The target is a MORN repeat variant from Bacteroidota, possibly a single domain of a larger protein.

Target sequence: MINKDIELRLEDIDDRLFTKNDRNGYAVYFLDQNLTEPFTGEIYVKFNDAIESEAEYKNGYKNGIEHIYNSEGNLEQTNENRGNVIFGISKEYDEDGNTVIASIVYNNDYLRSVESVDNKIQEIKAYDDKFGESLPEYIQKLLKLSDEEVFNYEFKINNPYLNYKD

The starting design is a helical minibinder of 80 residues: DREAERLLAEFRTIGDAIRAKVAEEVLDSGDADEIDLDELPLSESQKEAVRELMENYPDELREEVREFLEKYKERQAKKQ

Predicted starting complex, target first:
């Protein structure tokens, strides 16, 4: 569970859920067969009786925090999503739960990444300015963070920067 | 391998329906890595991850796509 204040949390195969694919192959979830009542809440995916992933959804689209677990049940990745794509910070973890990589991601494009090597936080991918001033405010703010601030970023429930344009 | 794990994490960001198409082409390629990624709705990072995995970690990619397709087909069957 990601957000304790949500009212609805369903497994992806729950028979109350109906889907269509968006143009990029991601599911958009609804509570009715006619696809008129979009889902808001959390959806989780199980494999072999263990949670493989869980994510927040708003108006049918993945929006907010996503957790991905490995086959041993350990948290492998946390992502911020907006409109079914990674938007914001993505973190990858080792088997002990320690952050090993943190990235700034714009619509599934990894713009900047930092890692911990020998107890030093260092940039392993630098942003090359290919989007210039066209980046959303949140991504621009994240790109100004230091390596340590990116690496130590704390995910927030209901982050207003992740609100999909209504 | 840490690089392979990072590339697989980026591969897993591909949407399930498109990832299934990529996965099937990976398994159908005998000796060839000829998947036209530019025809698919993928980010540049997603395309780079597939290319790097095919060039440098082909066994890891093939195992990943076999596991994914098994789960994907099972989940499609359960929706009925």
């Amino acid at each position: 569970m990601i957000n304790k204040d949500i009212e609805l949390r369903l497994e992806d195969i729950d028979d109350r859920l109906f889907t269509k694919n968006d143009r990029n192959g991601y599911a958009v979830y609804f509570l009715d067969q006619n696809l008129t009542e979009p889902f808001t809440g959390e959806i989780y995916v199980k494999f072999n009786d263990a949670i493989e992933s869980e994510a927040e959804y708003k108006n049918g689209y993945k929006n907010g925090i996503e957790h991905i677990y490995n086959s041993e049940g350990n948290l492998e990745q946390t992502n911020e999503n907006r409109g079914n794509v990674i938007f914001g910070i993505s973190k990858e973890y080792d088997e002990d739960g320690n952050t090993v990589i943190a990235s700034i991601v714009y619509n599934n494009d990894y713009l900047r990444s930092v890692e911990s090597v020998d107890n030093k936080i260092q940039e392993i991918k630098a942003y090359d300015d290919k989007f210039g001033e066209s980046l959303p405010e949140y991504i621009q703010k994240l790109l100004k963070l230091s390596d340590e601030e990116v690496f130590n970023y704390e995910f927030k429930i209901n982050n207003p920067y992740l609100n999909y344009k209504d | 391998d840490r690089e392979a794990e990072r590339l697989l994490a980026e591969f897993r960001t591909i949407g399930d329906a498109i990832r299934a198409k990529v996965a099937e082409e990976v398994l159908d390629s005998g000796d060839a890595d000829e998947i036209d990624l530019d025809e698919l709705p993928l980010s540049e990072s997603q395309k780079e991850a597939v290319r790097e995995l095919m060039e440098n970690y082909p066994d890891e990619l093939r195992e990943e796509v076999r596991e994914f397709l098994e789960k994907y087909k099972e989940r499609q069957a359960k929706k009925q």

The site spans several strands and loops of the target. The strands present aromatic residues (Tyr26, Phe47, Tyr110) among acidic ones (Glu52, Glu92, Asp109, Glu115), while the loops contribute Asn24 and Asn108. All structures and effects described here come from comparing computed predictions, and none is measured. Each mutant is made from the best design so far, called the parent.

## Mutant 1: Glu74Val

On changing glutamate 74 to valine, the binder is predicted to perform like the parent. Glu74, in helix 4, only grazes target Phe47, and valine makes no lasting contact, so there is apparently little to lose. The parent is retained.

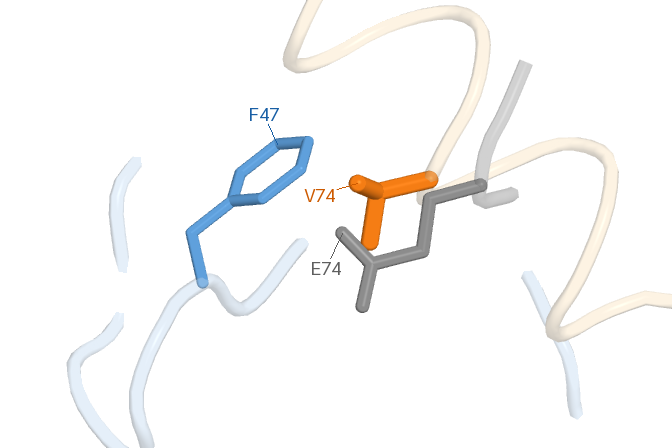
Glutamate 74 to valine near target Phe47, with the old side chain gray, the new one orange and target residues blue. Throughout, dashed lines are the polar contacts of just the one model drawn; a bond that most other predictions lack is treated as absent in the text.

## Mutant 2: Glu10Asp and Ser45Asp

Following the substitutions glutamate 10 to aspartate and serine 45 to aspartate, the target is expected to be bound far more weakly. In the parent, Glu10 rests against target Tyr110, and Ser45 hydrogen bonds with target Asp109 and Tyr110. The mutant cannot be placed reliably. A new carboxylate beside Asp109 may be repelled, but neither substitution is tested alone. Both are discarded.

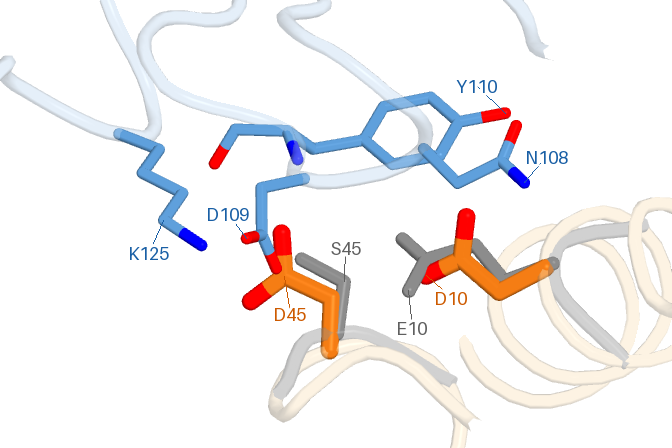
Serine 45 to aspartate and glutamate 10 to aspartate, overlaid on the parent's pose near target Asn108, Asp109 and Tyr110.

## Mutant 3: Pro41Ser and Gln46Asn

Proline 41 to serine is paired with glutamine 46 to asparagine, and predicted binding deteriorates sharply. Position 41 trades packing against target Asn24 for a hydrogen bond to the backbone of target Arg23. Asparagine, one methylene shorter than glutamine, loses the hydrogen bond to target Tyr26. Either loss could be responsible, and the parent stands.

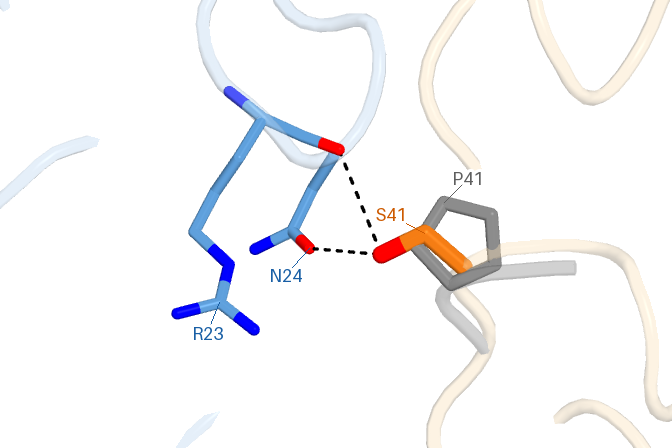
Proline 41 to serine beside target Arg23 and Asn24.

## Mutant 4: Ile18Gln

The change is isoleucine 18 to glutamine, and the modelled effect is a looser hold on the target. Both residues, in helix 2, merely brush target Asn24 and Gly25, so the contacts do not explain the result. Isoleucine stays.

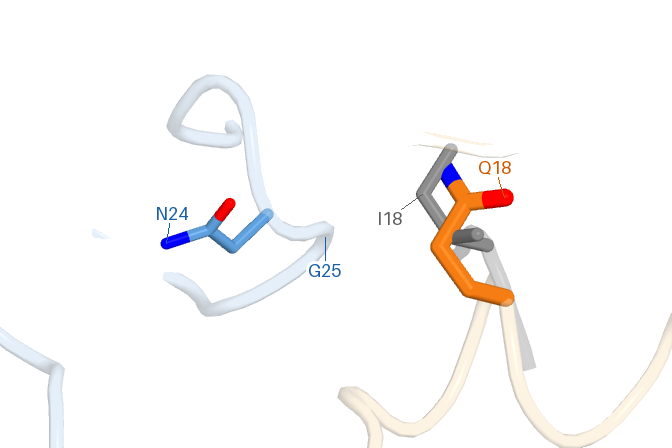
Isoleucine 18 to glutamine near target Asn24 and Gly25.

## Mutant 5: Thr13Asp and Ile14Phe

The mutant combining threonine 13 to aspartate with isoleucine 14 to phenylalanine shows much poorer predicted binding. Asp13 keeps threonine's contacts with target Tyr26 and Ile86 and adds a hydrogen bond to target Gln77, but brings its negative charge close to target Glu66. Position 14 only skims Tyr26 in either form. Repulsion is a plausible cause, although the bulkier ring may contribute. Neither substitution is kept.

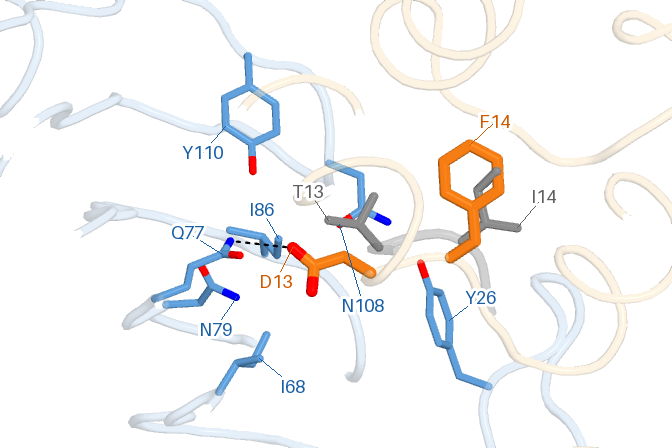
Threonine 13 to aspartate and isoleucine 14 to phenylalanine, with target Tyr26, Gln77 and Ile86.

## Mutant 6: Pro41Lys and Lys79Leu

With proline 41 to lysine and lysine 79 to leucine, computed binding comes out weaker than the parent's. Leu79 gains a hydrophobic contact with target Ile13, whereas Lys41 gives up proline's packing against target Asn24. Both mutants lacking this proline fare worse, suggesting that its rigid ring supports the binder's loop, though neither isolates it. The pair is dropped.

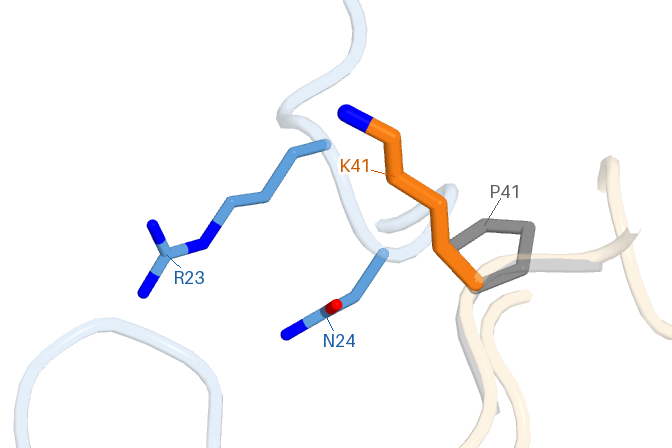
Proline 41 to lysine beside target Arg23 and Asn24.

## Mutant 7: Gln46Tyr

On changing glutamine 46 to tyrosine, the binder is predicted to fall far short of the parent. Gln46, in helix 3, hydrogen bonds to target Tyr26, while the mutant yields no dependable model of the complex. The ring may be too large for a space that suits a slender amide. Glutamine is retained.

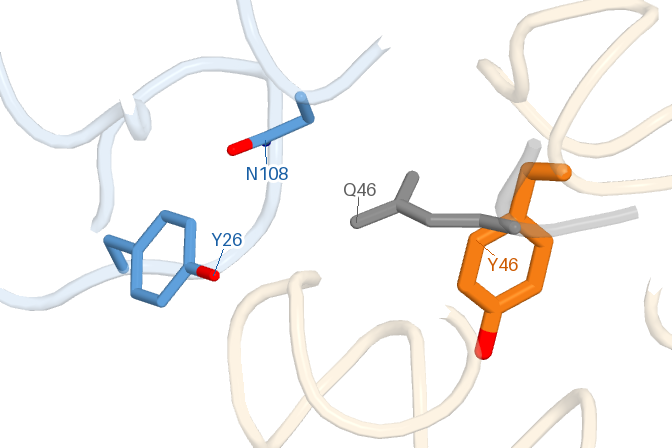
Glutamine 46 to tyrosine near target Tyr26 and Asn108.

## Mutant 8: Leu40Tyr

Following the substitution leucine 40 to tyrosine, the target is expected to be bound better than by the parent. Neither loop residue makes a persistent contact with the target, so the benefit may be indirect, perhaps through the shape of the loop. This mutant becomes the parent.

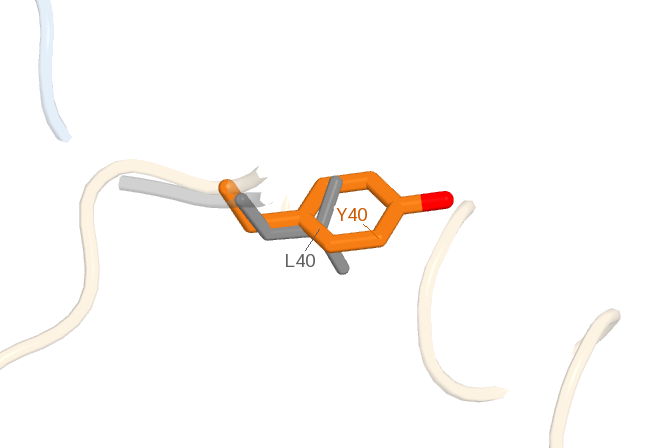
Leucine 40 to tyrosine, with no target residue near enough to be drawn.

## Mutant 9: Arg6Ser

Arginine 6 to serine leaves predicted binding steady. Arg6, in helix 1, lies against target Ile101 in the starting design but only grazes target Ile124 in the current parent. Serine scarcely reaches target Glu92 and Ile101, so one marginal arrangement replaces another. The substitution is not adopted.

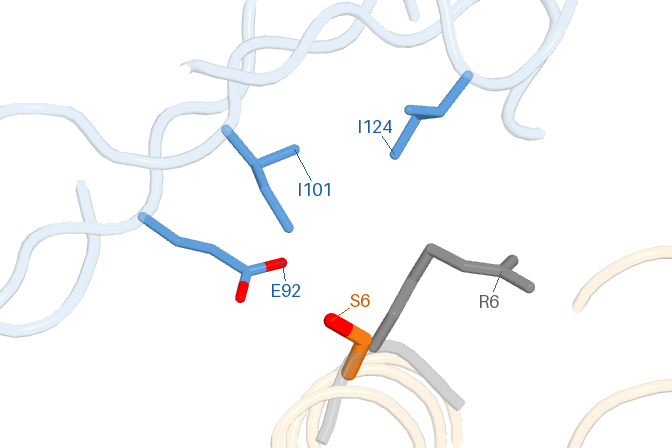
Arginine 6 to serine with target Glu92, Ile101 and Ile124.

## Mutant 10: Arg12Met

The change is arginine 12 to methionine, and the modelled hold is neither tighter nor looser. Arg12 forms a salt bridge with target Glu76 in the starting design, but hardly meets it in this parent. Methionine has no stable contact, while binder Lys79 gains a hydrogen bond to the backbone of target Asp12. The charge at position 12 appears dispensable, and the parent is unchanged.

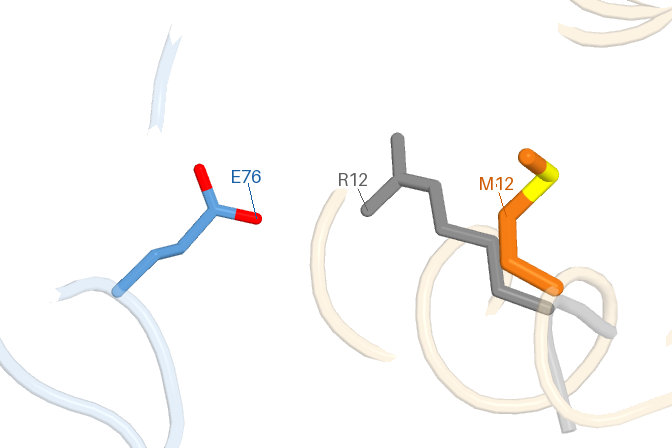
Arginine 12 to methionine near target Glu76.

## Mutant 11: Ser43Thr

The serine 43 to threonine mutant shows far poorer predicted binding. Ser43, in the loop before helix 3, nestles against target Asn108 and Asp109 and hydrogen bonds to the Asn108 backbone. Threonine keeps only the packing against Asn108, and contacts gained elsewhere do not compensate. Its extra methyl group probably keeps the hydroxyl out of bonding position. Serine stays.

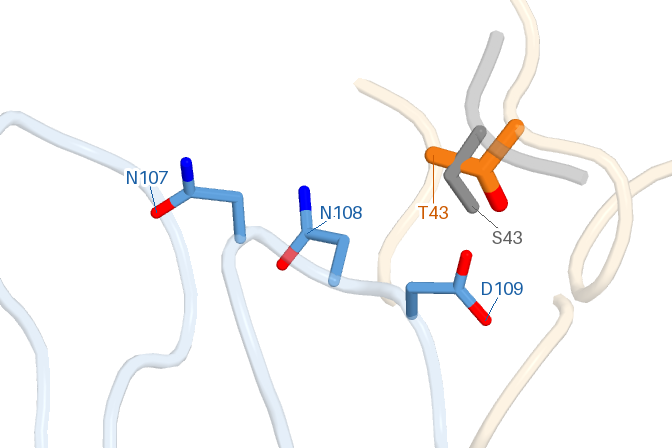
Serine 43 to threonine beside target Asn107, Asn108 and Asp109.

## Mutant 12: Arg6His

With arginine 6 to histidine, computed binding comes out stronger than the parent's. Where arginine is barely engaged, histidine hydrogen bonds to target Glu92 and fits against it and target Ile101 and Tyr110. Binder Ala9 also settles against Glu92, and binder Arg2 bonds to the backbone of target Ser116. A compact polar ring seems to fill a space that serine is too small to occupy and arginine fits poorly. Histidine is carried forward.

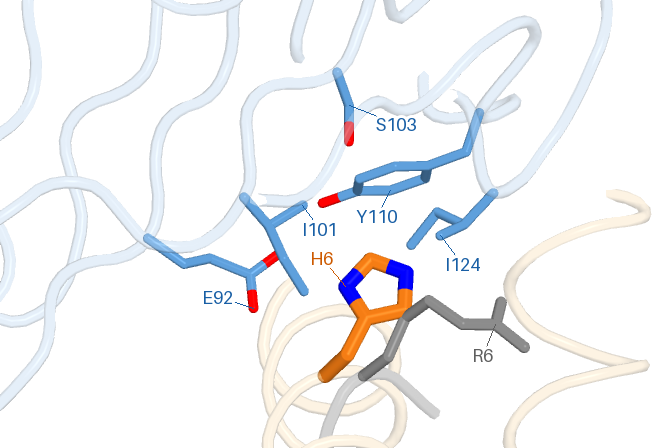
Arginine 6 to histidine among target Glu92, Ile101 and Tyr110.

## Mutant 13: Glu44His

Glutamate 44 to histidine leaves predicted binding level with the parent's. Both residues hydrogen bond to target Asp109 through their own backbone, which probably explains the tolerance. New contacts from binder Pro41 and Ser43 bring no clear advantage, and glutamate remains.

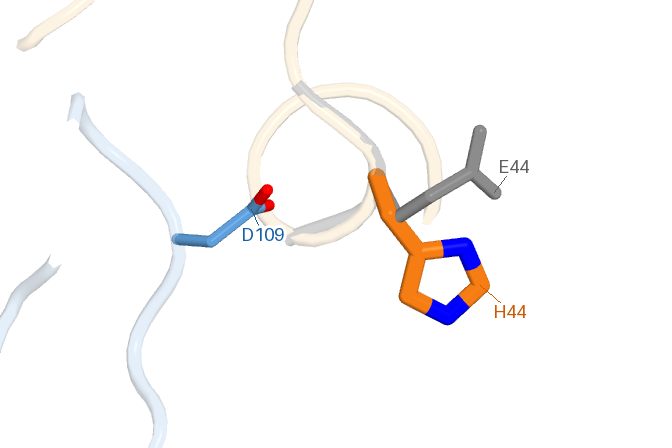
Glutamate 44 to histidine beside target Asp109.

## Mutant 14: Glu10Ile and Gly15Ala

The changes are glutamate 10 to isoleucine and glycine 15 to alanine, and the modelled hold is tighter. Ile10 maintains the contact with target Tyr110, now through a nonpolar side chain. Ala15 sits against target Gly25 and Tyr26, which glycine only brushes. Binder Asp16 and Ala17 lose their backbone hydrogen bonds with Gly25, but binder Gln46 regains its bond to Tyr26, among other gains. Better hydrophobic packing at either position could explain the result, and both substitutions enter the parent.

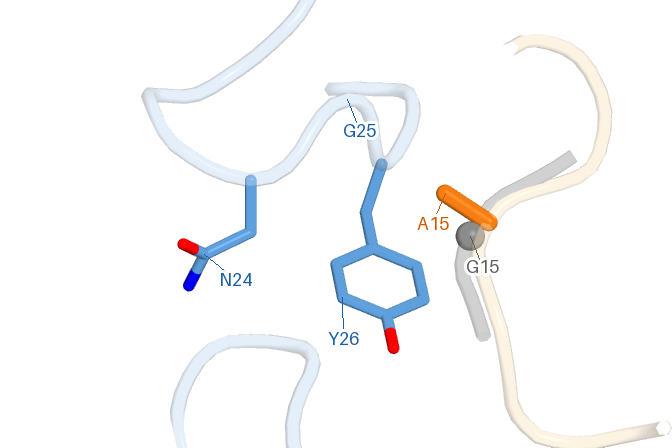
Glycine 15 to alanine with target Asn24, Gly25 and Tyr26.

## Mutant 15: Arg2Ser and Glu74Gly

The mutant combining arginine 2 to serine with glutamate 74 to glycine shows essentially unchanged predicted binding. Ser2 replaces the salt bridge to target Glu115 with a hydrogen bond and loses contact with target Val100, Ile101 and Ser116. Gly74 gives up the packing that glutamate now makes against target Phe47. These contacts may matter less than their appearance suggests. The parent is retained.

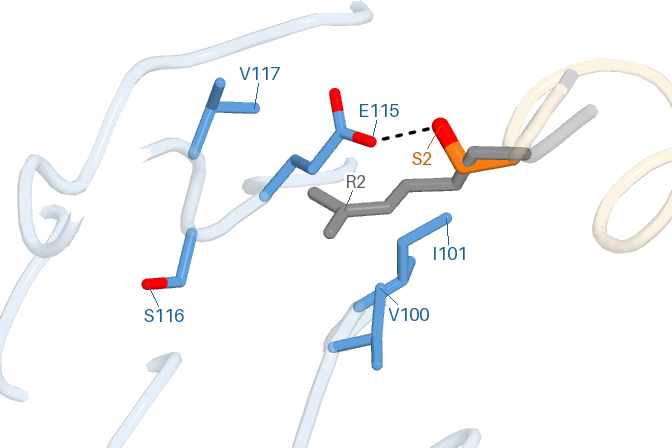
Arginine 2 to serine near target Val100, Ile101, Glu115 and Ser116.

## What the target asks of a binder

The best design is mutant 14, which is predicted to bind far better than the starting design. It carries arginine 6 to histidine, glutamate 10 to isoleucine, glycine 15 to alanine and leucine 40 to tyrosine.

Final sequence: DREAEHLLAIFRTIADAIRAKVAEEVLDSGDADEIDLDEYPLSESQKEAVRELMENYPDELREEVREFLEKYKERQAKKQ

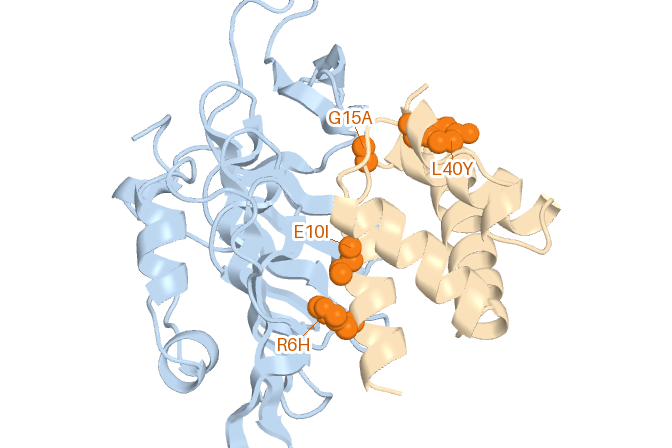
The final complex, with the target pale blue, the binder pale orange and the side chains that differ from the start as orange spheres.

The predictions favor a close polar fit between binder residues 43 to 46 and target Tyr26, Asn108, Asp109 and Tyr110. Position 43 calls for serine's small hydroxyl side chain and position 46 for glutamine's long amide, since threonine at the former or tyrosine at the latter is very costly. Paired substitutions argue, less firmly, for keeping Pro41 and Ser45 and for avoiding aspartate at positions 13 and 45, near the target's own acids.

Elsewhere on the binder, the predictions favor histidine at position 6, where one ring both packs and hydrogen bonds, and nonpolar Ile10 and Ala15, taken together, against the target's tyrosines. They also prefer tyrosine to leucine at 40 and isoleucine to glutamine at 18, despite little or no direct contact. Positions 2, 12, 44 and 74 tolerate the replacements tried, which suggests that snug packing and well-placed hydrogen bonds matter more to this target than the charges at those positions.